# Designing a minibinder for ribonuclease VapC

The target is ribonuclease VapC from Poribacteria bacterium, possibly a single domain of it: MGVIFLDTSAVVKRYVTEPGSQRVRDLTADSDSHISHVTVVEYVAAVCRQGRSGRLTETQVSAAIGLFRSEAENGYGLLGVTDAVITLAASLAERHAVRGYDAVQIASALSVQAVLAPEPVTLVTADRQMCDVARVEGMSVIDPTAAV

The starting binder is: MRIERIKEKKKNTKGFNIHEKATMKVYKKYKSLPKSDPEYIKARQLFFAYLEIFGLVYDLDEEDVEEYIESLE

Here is the predicted structure of the unmutated complex.
Amino acid sequence: MGVIFLDTSAVVKRYVTEPGSQRVRDLTADSDSHISHVTVVEYVAAVCRQGRSGRLTETQVSAAIGLFRSEAENGYGLLGVTDAVITLAASLAERHAVRGYDAVQIASALSVQAVLAPEPVTLVTADRQMCDVARVEGMSVIDPTAAV
Amino acid sequence: MRIERIKEKKKNTKGFNIHEKATMKVYKKYKSLPKSDPEYIKARQLFFAYLEIFGLVYDLDEEDVEEYIESLE
Repeated sequence: MGVIFLDTSAVVKRYVTEPGSQRVRDLTADSDSHISHVTVVEYVAAVCRQGRSGRLTETQVSAAIGLFRSEAENGYGLLGVTDAVITLAASLAERHAVRGYDAVQIASALSVQAVLAPEPVTLVTADRQMCDVARVEGMSVIDPTAAV
Repeated sequence: MRIERIKEKKKNTKGFNIHEKATMKVYKKYKSLPKSDPEYIKARQLFFAYLEIFGLVYDLDEEDVEEYIESLE
């Protein structure tokens, strides 16, 4: 049992079959899962993009969005994008070569860790650069696509 | 039986009730439509897409999930 923070790439793997999906599902079954409020938007955009590319049918997109929205209401610990989170994200973007929304994700994960200390929090992401930045910032990370 | 295995999973897995409620809503919409309704095919397809994801997320056979949802009526 533990606390995890999922970035958008990890949330997609829970509802859409991709490399690493089984590991994300196992982690979420055994852990208290947290996401940023921006993930609500990023997830929809990512799933819709897969619909436009033909990877998902229109009905698969609708179902993935519908189920995620239902869980976002009560199933996930939802972290708001506060002034404190934005300030930390801007600092991370200044210190690291990360995109702005990645910085918001990492800042949100660090904020959950700070609130729950000394309870350890693990960032779950399939993005190599996010993994590297999170480790530098002192956060445990799991890449669900990594070789065991 | 298979439904009993699903009820056991429900007791032990976070978020199950939320997925169940969402799937029941789509199921009820699908069942409210006569087969002659132009929206029937899309509603049916959506219900089965919900079942697929439900089975994926909770490691359950899609056909067992279908039977389970139907039993809740």

All structures and binding outcomes here are computed predictions, not laboratory measurements.

## Ala49→Arg and Val57→Ile

Problem: Do these swaps compromise recognition of the target?

Solution: Yes, predicted recognition is severely compromised, so the starting design remains the incumbent. In its third helix, Ala49 rests against target Thr59, and Val57 against target Arg14 and Tyr15. Larger side chains may crowd these spots, but the candidate cannot be placed reliably.

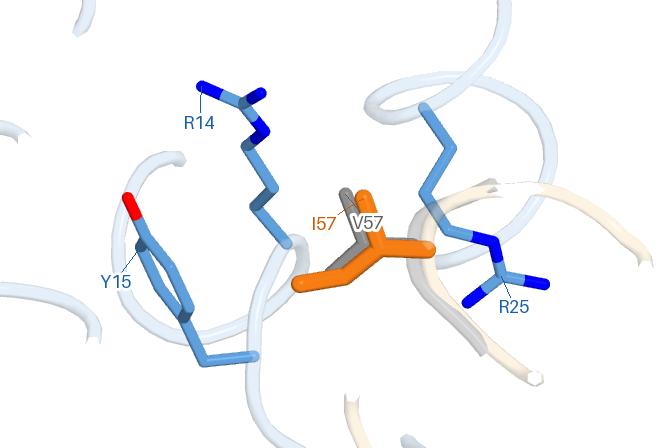
Val57→Ile overlaid on the earlier pose near target Arg14, Tyr15 and Arg25, with the old side chain gray, the new orange and target residues blue. Throughout, dashed lines are the polar contacts of just the one model drawn; the text goes by what most predictions agree on, which may be fewer bonds.

## His19→Trp and Gln45→Ser

Problem: Were the binder to carry these swaps, how would it fare?

Solution: Likely worse than the incumbent, which stays. Binder His19, in the second helix, hydrogen-bonds to target Glu71 and meets Tyr15 and Leu67, while binder Gln45 contacts target Thr59. Tryptophan may be too bulky or serine too short, though the new pose is uncertain.

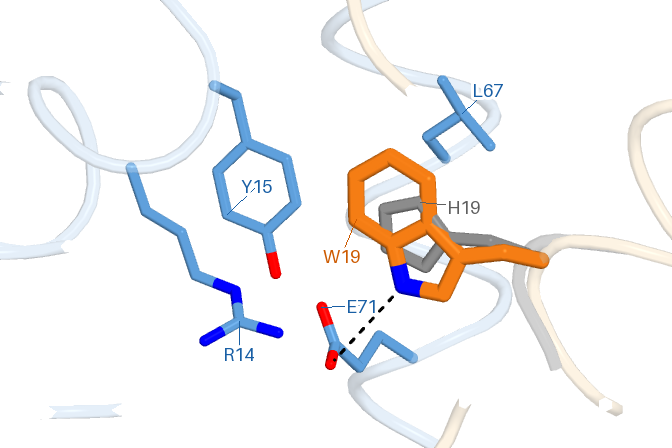
His19→Trp with target Tyr15, Leu67 and Glu71.

## Thr13→Ala and His19→Leu

Problem: Judge this candidate: does binding drop?

Solution: No, predicted binding climbs sharply, making this the incumbent. Binder Leu19 gives up histidine's hydrogen bond and Tyr15 contact but still lies against target Leu67 and Glu71. In the binder's loop, Ala13 grazes target Ala29, where threonine had no steady partner. Binder Lys14 gains a backbone hydrogen bond with Ala29, and binder Tyr58 gains a hydrogen bond to target Arg14. The binder may seat better overall, through either swap.

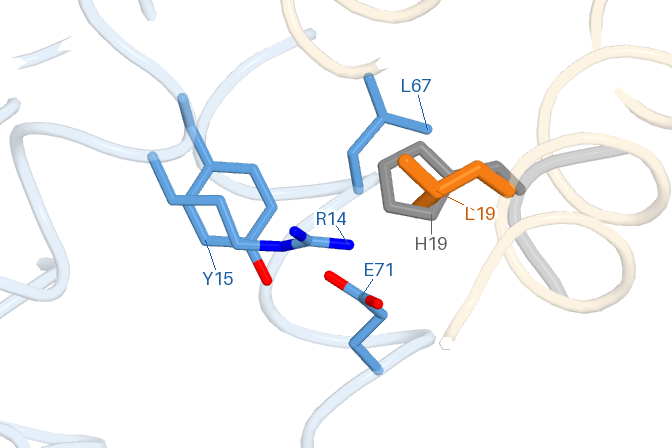
His19→Leu with target Tyr15, Leu67 and Glu71.

## Phe54→Ile and Tyr58→Phe

Problem: Do these swaps sacrifice binding strength?

Solution: Yes, much predicted strength is lost, and the incumbent stands. No dependable pose emerges. Phenylalanine lacks the hydroxyl that lets binder Tyr58 bond to target Arg14. Binder Phe54 has no steady target contact, so replacing it might instead disturb the binder's own packing.

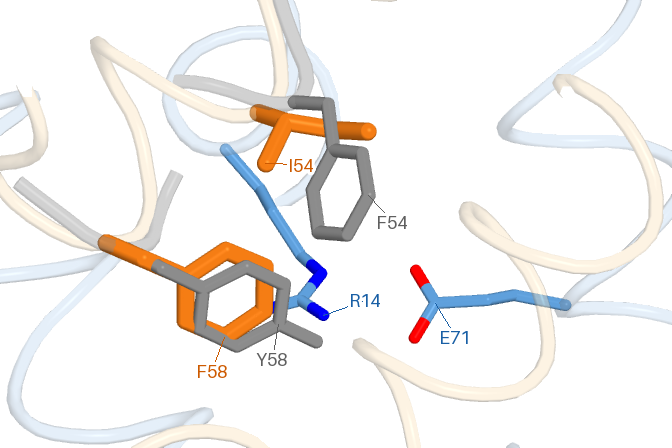
Tyr58→Phe and Phe54→Ile overlaid on the earlier pose, with target Arg14 and Glu71.

## Lys14→Arg and Leu19→Ile

Problem: Is binding enhanced in this candidate?

Solution: No, predicted binding is greatly diminished, and both swaps are dropped. Binder Arg14 keeps lysine's salt bridge to target Asp32, but bonds to the backbone of target Ser31 instead of Ala29. Binder Ile19 keeps leucine's partners, while binder Tyr58 loses its hydrogen bond. Even conservative swaps can apparently unsettle the fit.

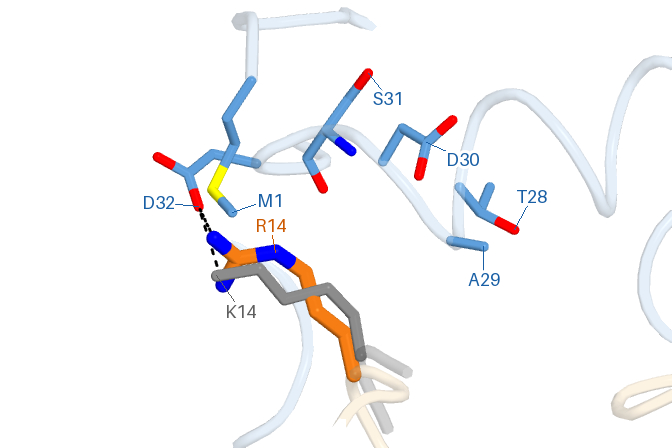
Lys14→Arg with target Ala29, Ser31 and Asp32.

## Leu19→His and Gln45→Glu

Problem: Does this pair compromise recognition?

Solution: Yes, modelled recognition suffers badly, so the incumbent stays. Binder His19 recovers its contact with target Tyr15 and its hydrogen bond to Glu71, and binder Glu45 meets target Thr59 more fully than glutamine did. These gains do not explain the loss. Histidine may suit the site less than leucine, or the added charge may hurt.

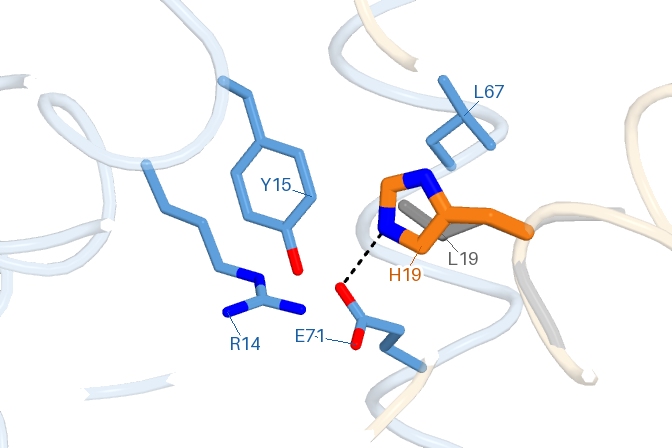
Leu19→His with target Tyr15, Leu67 and Glu71.

## Lys14→Tyr and Leu19→Arg

Problem: How would a binder carrying these swaps compare with the incumbent?

Solution: Likely far worse, so neither is kept. Tyrosine cannot reproduce binder Lys14's salt bridge to target Asp32. Arginine at binder position 19 could pair with target Glu71, but might also put charge against nonpolar Leu67. The pose is too uncertain to tell.

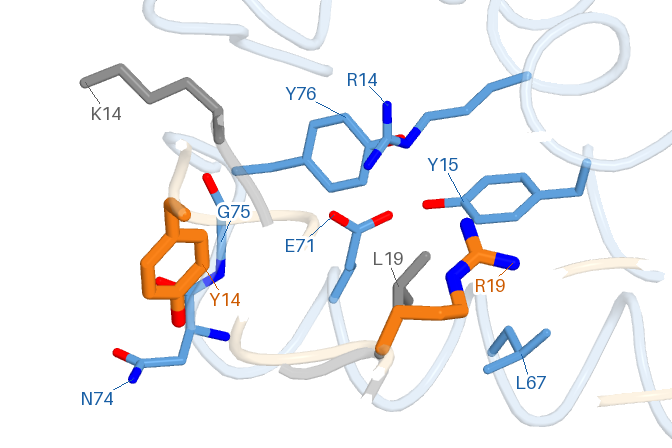
Lys14→Tyr and Leu19→Arg overlaid on the earlier pose, with target Leu67, Glu71 and Asn74.

## Leu46→Tyr and Tyr50→Ser

Problem: Does binding drop with this pair?

Solution: Yes, it is predicted to drop, and the incumbent remains. Binder Tyr46 keeps leucine's contacts with target Ser62 and Ala63. Binder Tyr50 covers target Ala63, Gly66 and Leu67, whereas serine only brushes Ala63 and Leu67. New contacts from binder Gln45 and Ala49 apparently cannot offset the lost cover or the bulkier residue 46.

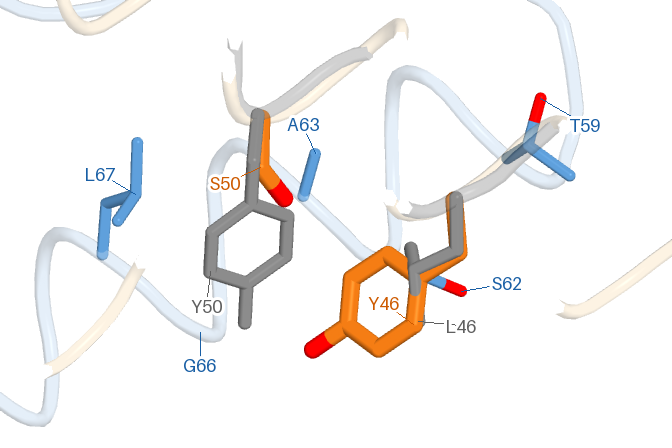
Leu46→Tyr and Tyr50→Ser with target Ser62, Ala63, Gly66 and Leu67.

## Glu52→Arg and Leu56→Tyr

Problem: Do these swaps cost binding strength?

Solution: Yes, the computed cost is large, and both are discarded. Binder Glu52 only skims target Gln60, as binder Leu56 does target Thr17 and Arg25. Reversing a charge or adding a ring may disrupt this edge, but no trustworthy pose shows how.

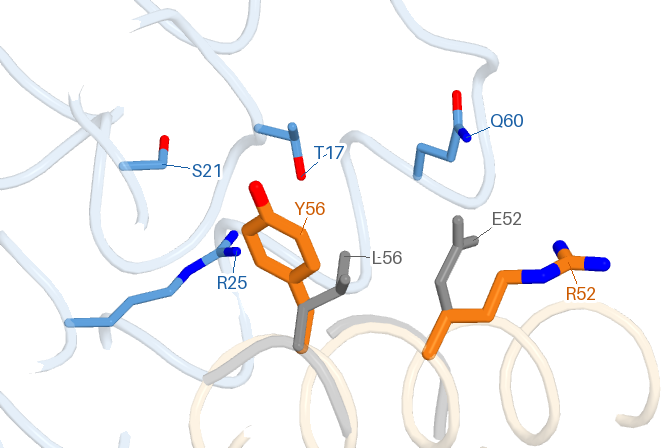
Leu56→Tyr and Glu52→Arg overlaid on the earlier pose, with target Thr17, Arg25 and Gln60.

## Lys14→Tyr and Val57→Phe

Problem: Does this candidate enhance binding?

Solution: No, expected binding is much diminished, leaving the incumbent in place. The binder again loses the charge that pairs with target Asp32, and a large ring replaces the compact valine against target Arg14. Either could be responsible, and the placement is unresolved.

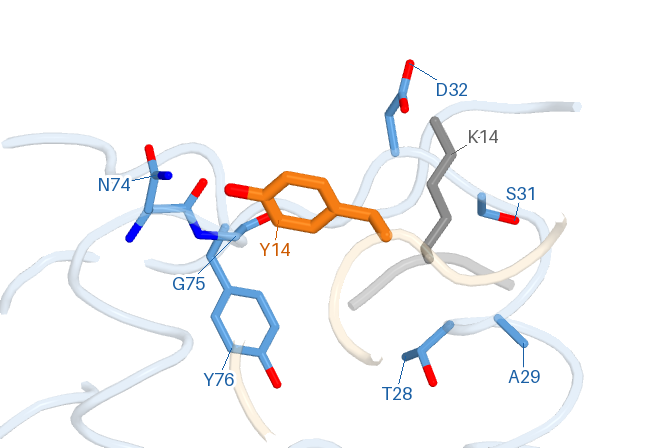
Lys14→Tyr overlaid on the earlier pose, with target Ala29, Ser31 and Asp32.

## Lys28→Arg and Leu56→Asn

Problem: Is recognition compromised by these swaps?

Solution: No, predicted recognition improves, and this becomes the incumbent. Binder residue 28 has no steady target contact before or after. Binder Asn56, like leucine, lightly touches target Thr17 and Arg25, and binder Leu46 gains contact with target Thr59. A small polar residue may suit this polar edge, though the contacts explain little and neither swap is isolated.

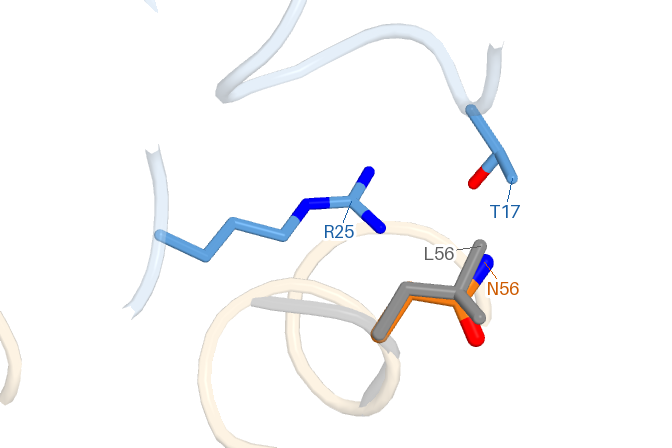
Leu56→Asn with target Thr17 and Arg25.

## Gln45→Leu and Asn56→Phe

Problem: Were the binder to take these swaps, how would it fare?

Solution: Likely far worse than the incumbent, which stays. Binder Leu45 settles against target Thr59, and binder Phe56 spreads across target Arg14 through Thr17, Ser21 and Arg25. However, binder Lys14 loses target Ala29, and binder Leu46 loses Thr59. Added local contact seems to come at the expense of the wider fit.

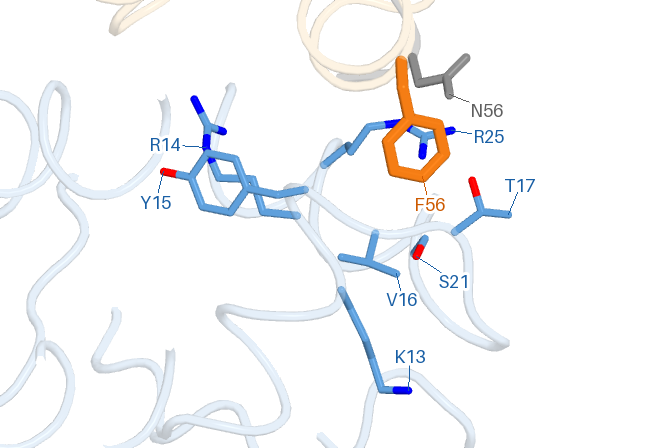
Asn56→Phe with target Arg14, Tyr15, Thr17, Ser21 and Arg25.

## Gly15→Tyr and Leu19→Asn

Problem: Judge this pair: does binding fall?

Solution: Yes, modelled binding falls, so the incumbent is retained. The binder adopts a different pose. Its residue 15 moves from the fringe of target Arg14 and Glu71 to Val40. Its Asn19 leaves target Leu67 and Glu71 to bond with the backbone of Glu73, Gly75 and Tyr76. Losing glycine's flexibility or leucine's nonpolar contact could prompt the move.

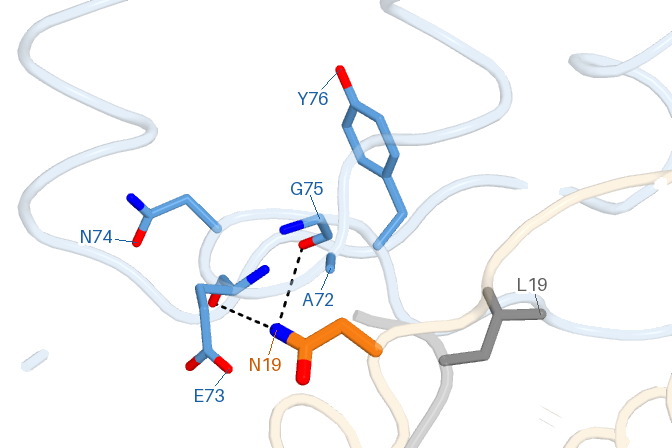
Leu19→Asn with the old binder overlaid on the new pose, near target Glu73, Gly75 and Tyr76.

## Ala22→Gly and Phe54→Tyr

Problem: Do these swaps sacrifice strength?

Solution: Yes, predicted strength falls steeply, and neither is adopted. Both binder residues lie at the margin of target Leu67, with Ala22 also near Ser70. Glycine may loosen the second helix, or tyrosine's hydroxyl may fit poorly, but there is no reliable pose to inspect.

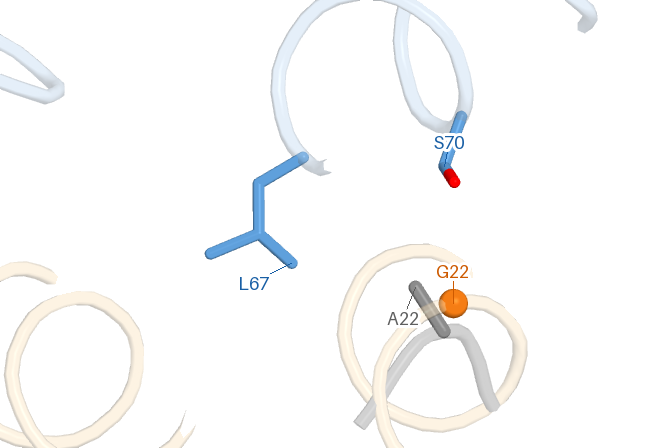
Ala22→Gly with target Leu67 and Ser70.

## Leu19→His and Ile53→Leu

Problem: Is binding enhanced by this pair?

Solution: No, computed binding is greatly diminished, and the incumbent stands. Binder Ile53 nestles among target Tyr15, Ala63, Ala64 and Leu67, where leucine's different branching might fit badly. However, His19 also featured in an earlier large loss, and this pose is doubtful.

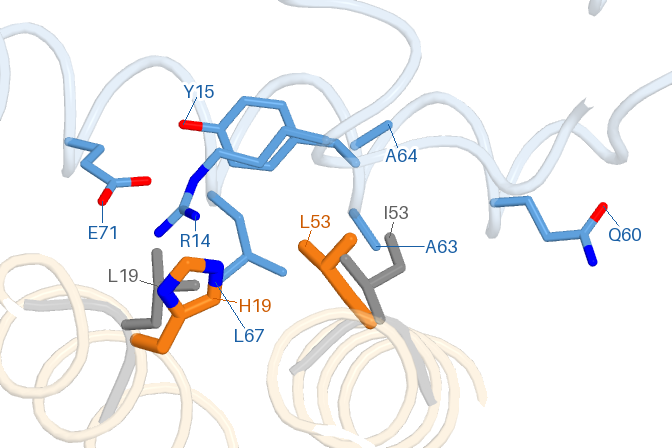
Ile53→Leu and Leu19→His overlaid on the earlier pose, with target Tyr15, Ala63, Ala64, Leu67 and Glu71.

## Lys14→Arg and Gly15→Arg

Problem: Do these swaps compromise recognition?

Solution: Yes, predicted recognition is compromised, so both are dropped. Binder Arg14 leaves target Ala29 and Asp32 for the backbone of Asn74. Binder Arg15 forms a salt bridge with target Glu71 and hydrogen bonds to Ser33, Gly75 and Tyr76, but approaches the like-charged target Arg14. Repulsion and lost contacts, including binder Tyr58's hydrogen bond, may outweigh the gains.

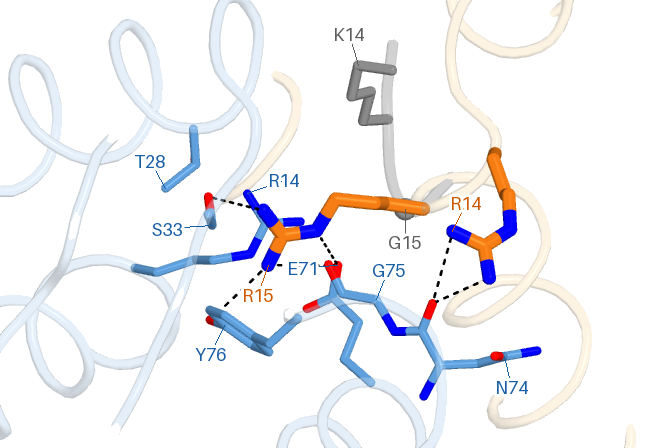
Lys14→Arg and Gly15→Arg with the old binder overlaid on the new pose, near target Arg14, Glu71, Asn74 and Tyr76.

## Tyr50→Ser and Asn56→Glu

Problem: How would the binder fare with these swaps?

Solution: Likely on par with the incumbent, which is kept. Binder Ser50 again leaves target Ala63, Gly66 and Leu67 largely uncovered. Binder Glu56 turns asparagine's light touch into a hydrogen bond with target Thr17 and a salt bridge with Arg25. The effects may cancel, or Tyr50 may matter less than its contacts suggest.

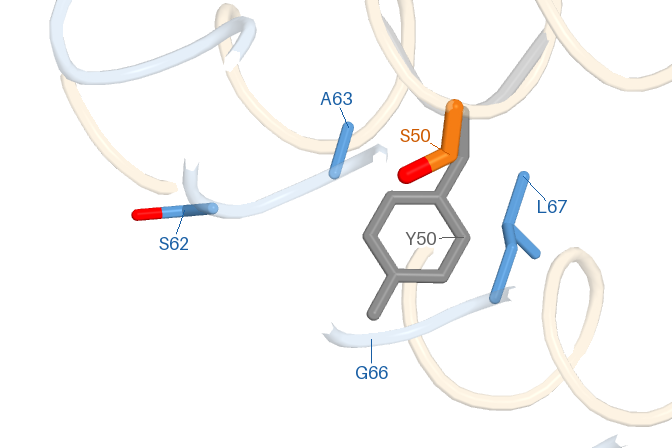
Tyr50→Ser with target Ala63, Gly66 and Leu67.

## The resulting design

The best design carries Thr13→Ala, His19→Leu, Lys28→Arg and Leu56→Asn. It is predicted to bind far better than the start, with a confidently modelled interface.

Its sequence is: MRIERIKEKKKNAKGFNILEKATMKVYRKYKSLPKSDPEYIKARQLFFAYLEIFGNVYDLDEEDVEEYIESLE

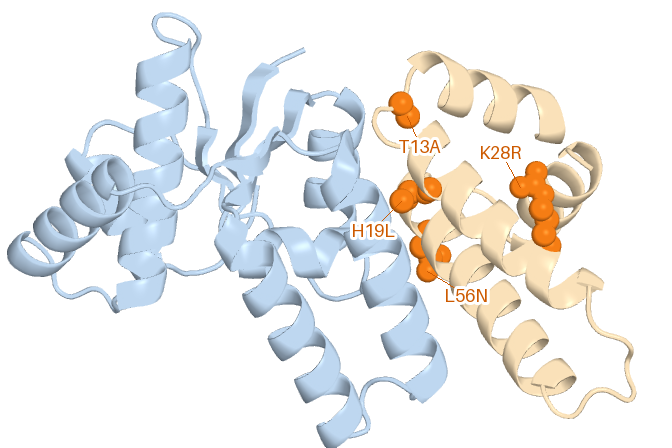
The final complex, with the target pale blue, the binder pale orange and side chains that differ from the start as orange spheres.

## What this target wants

The predictions favor nonpolar cover over the target helix running from Thr59 to Asn74, supplied by binder Ile18, Leu19, Leu46, Ala49, Tyr50 and Ile53. Leucine is the preferred residue at 19, while Tyr50 appears replaceable alongside Glu56.

Around that patch, they favor binder Lys14 pairing with target Asp32 and bonding to Ala29's backbone, and compact Val57 and hydrogen-bonding Tyr58 against target Arg14. Binder position 56, facing target Thr17 and Arg25, seems suited to a polar or acidic side chain.

They disfavor rings at binder positions 14, 56 and 57, bulky replacements for Gly15, and new contacts that displace existing ones. Because every swap comes paired with another, each single-position preference remains an inference.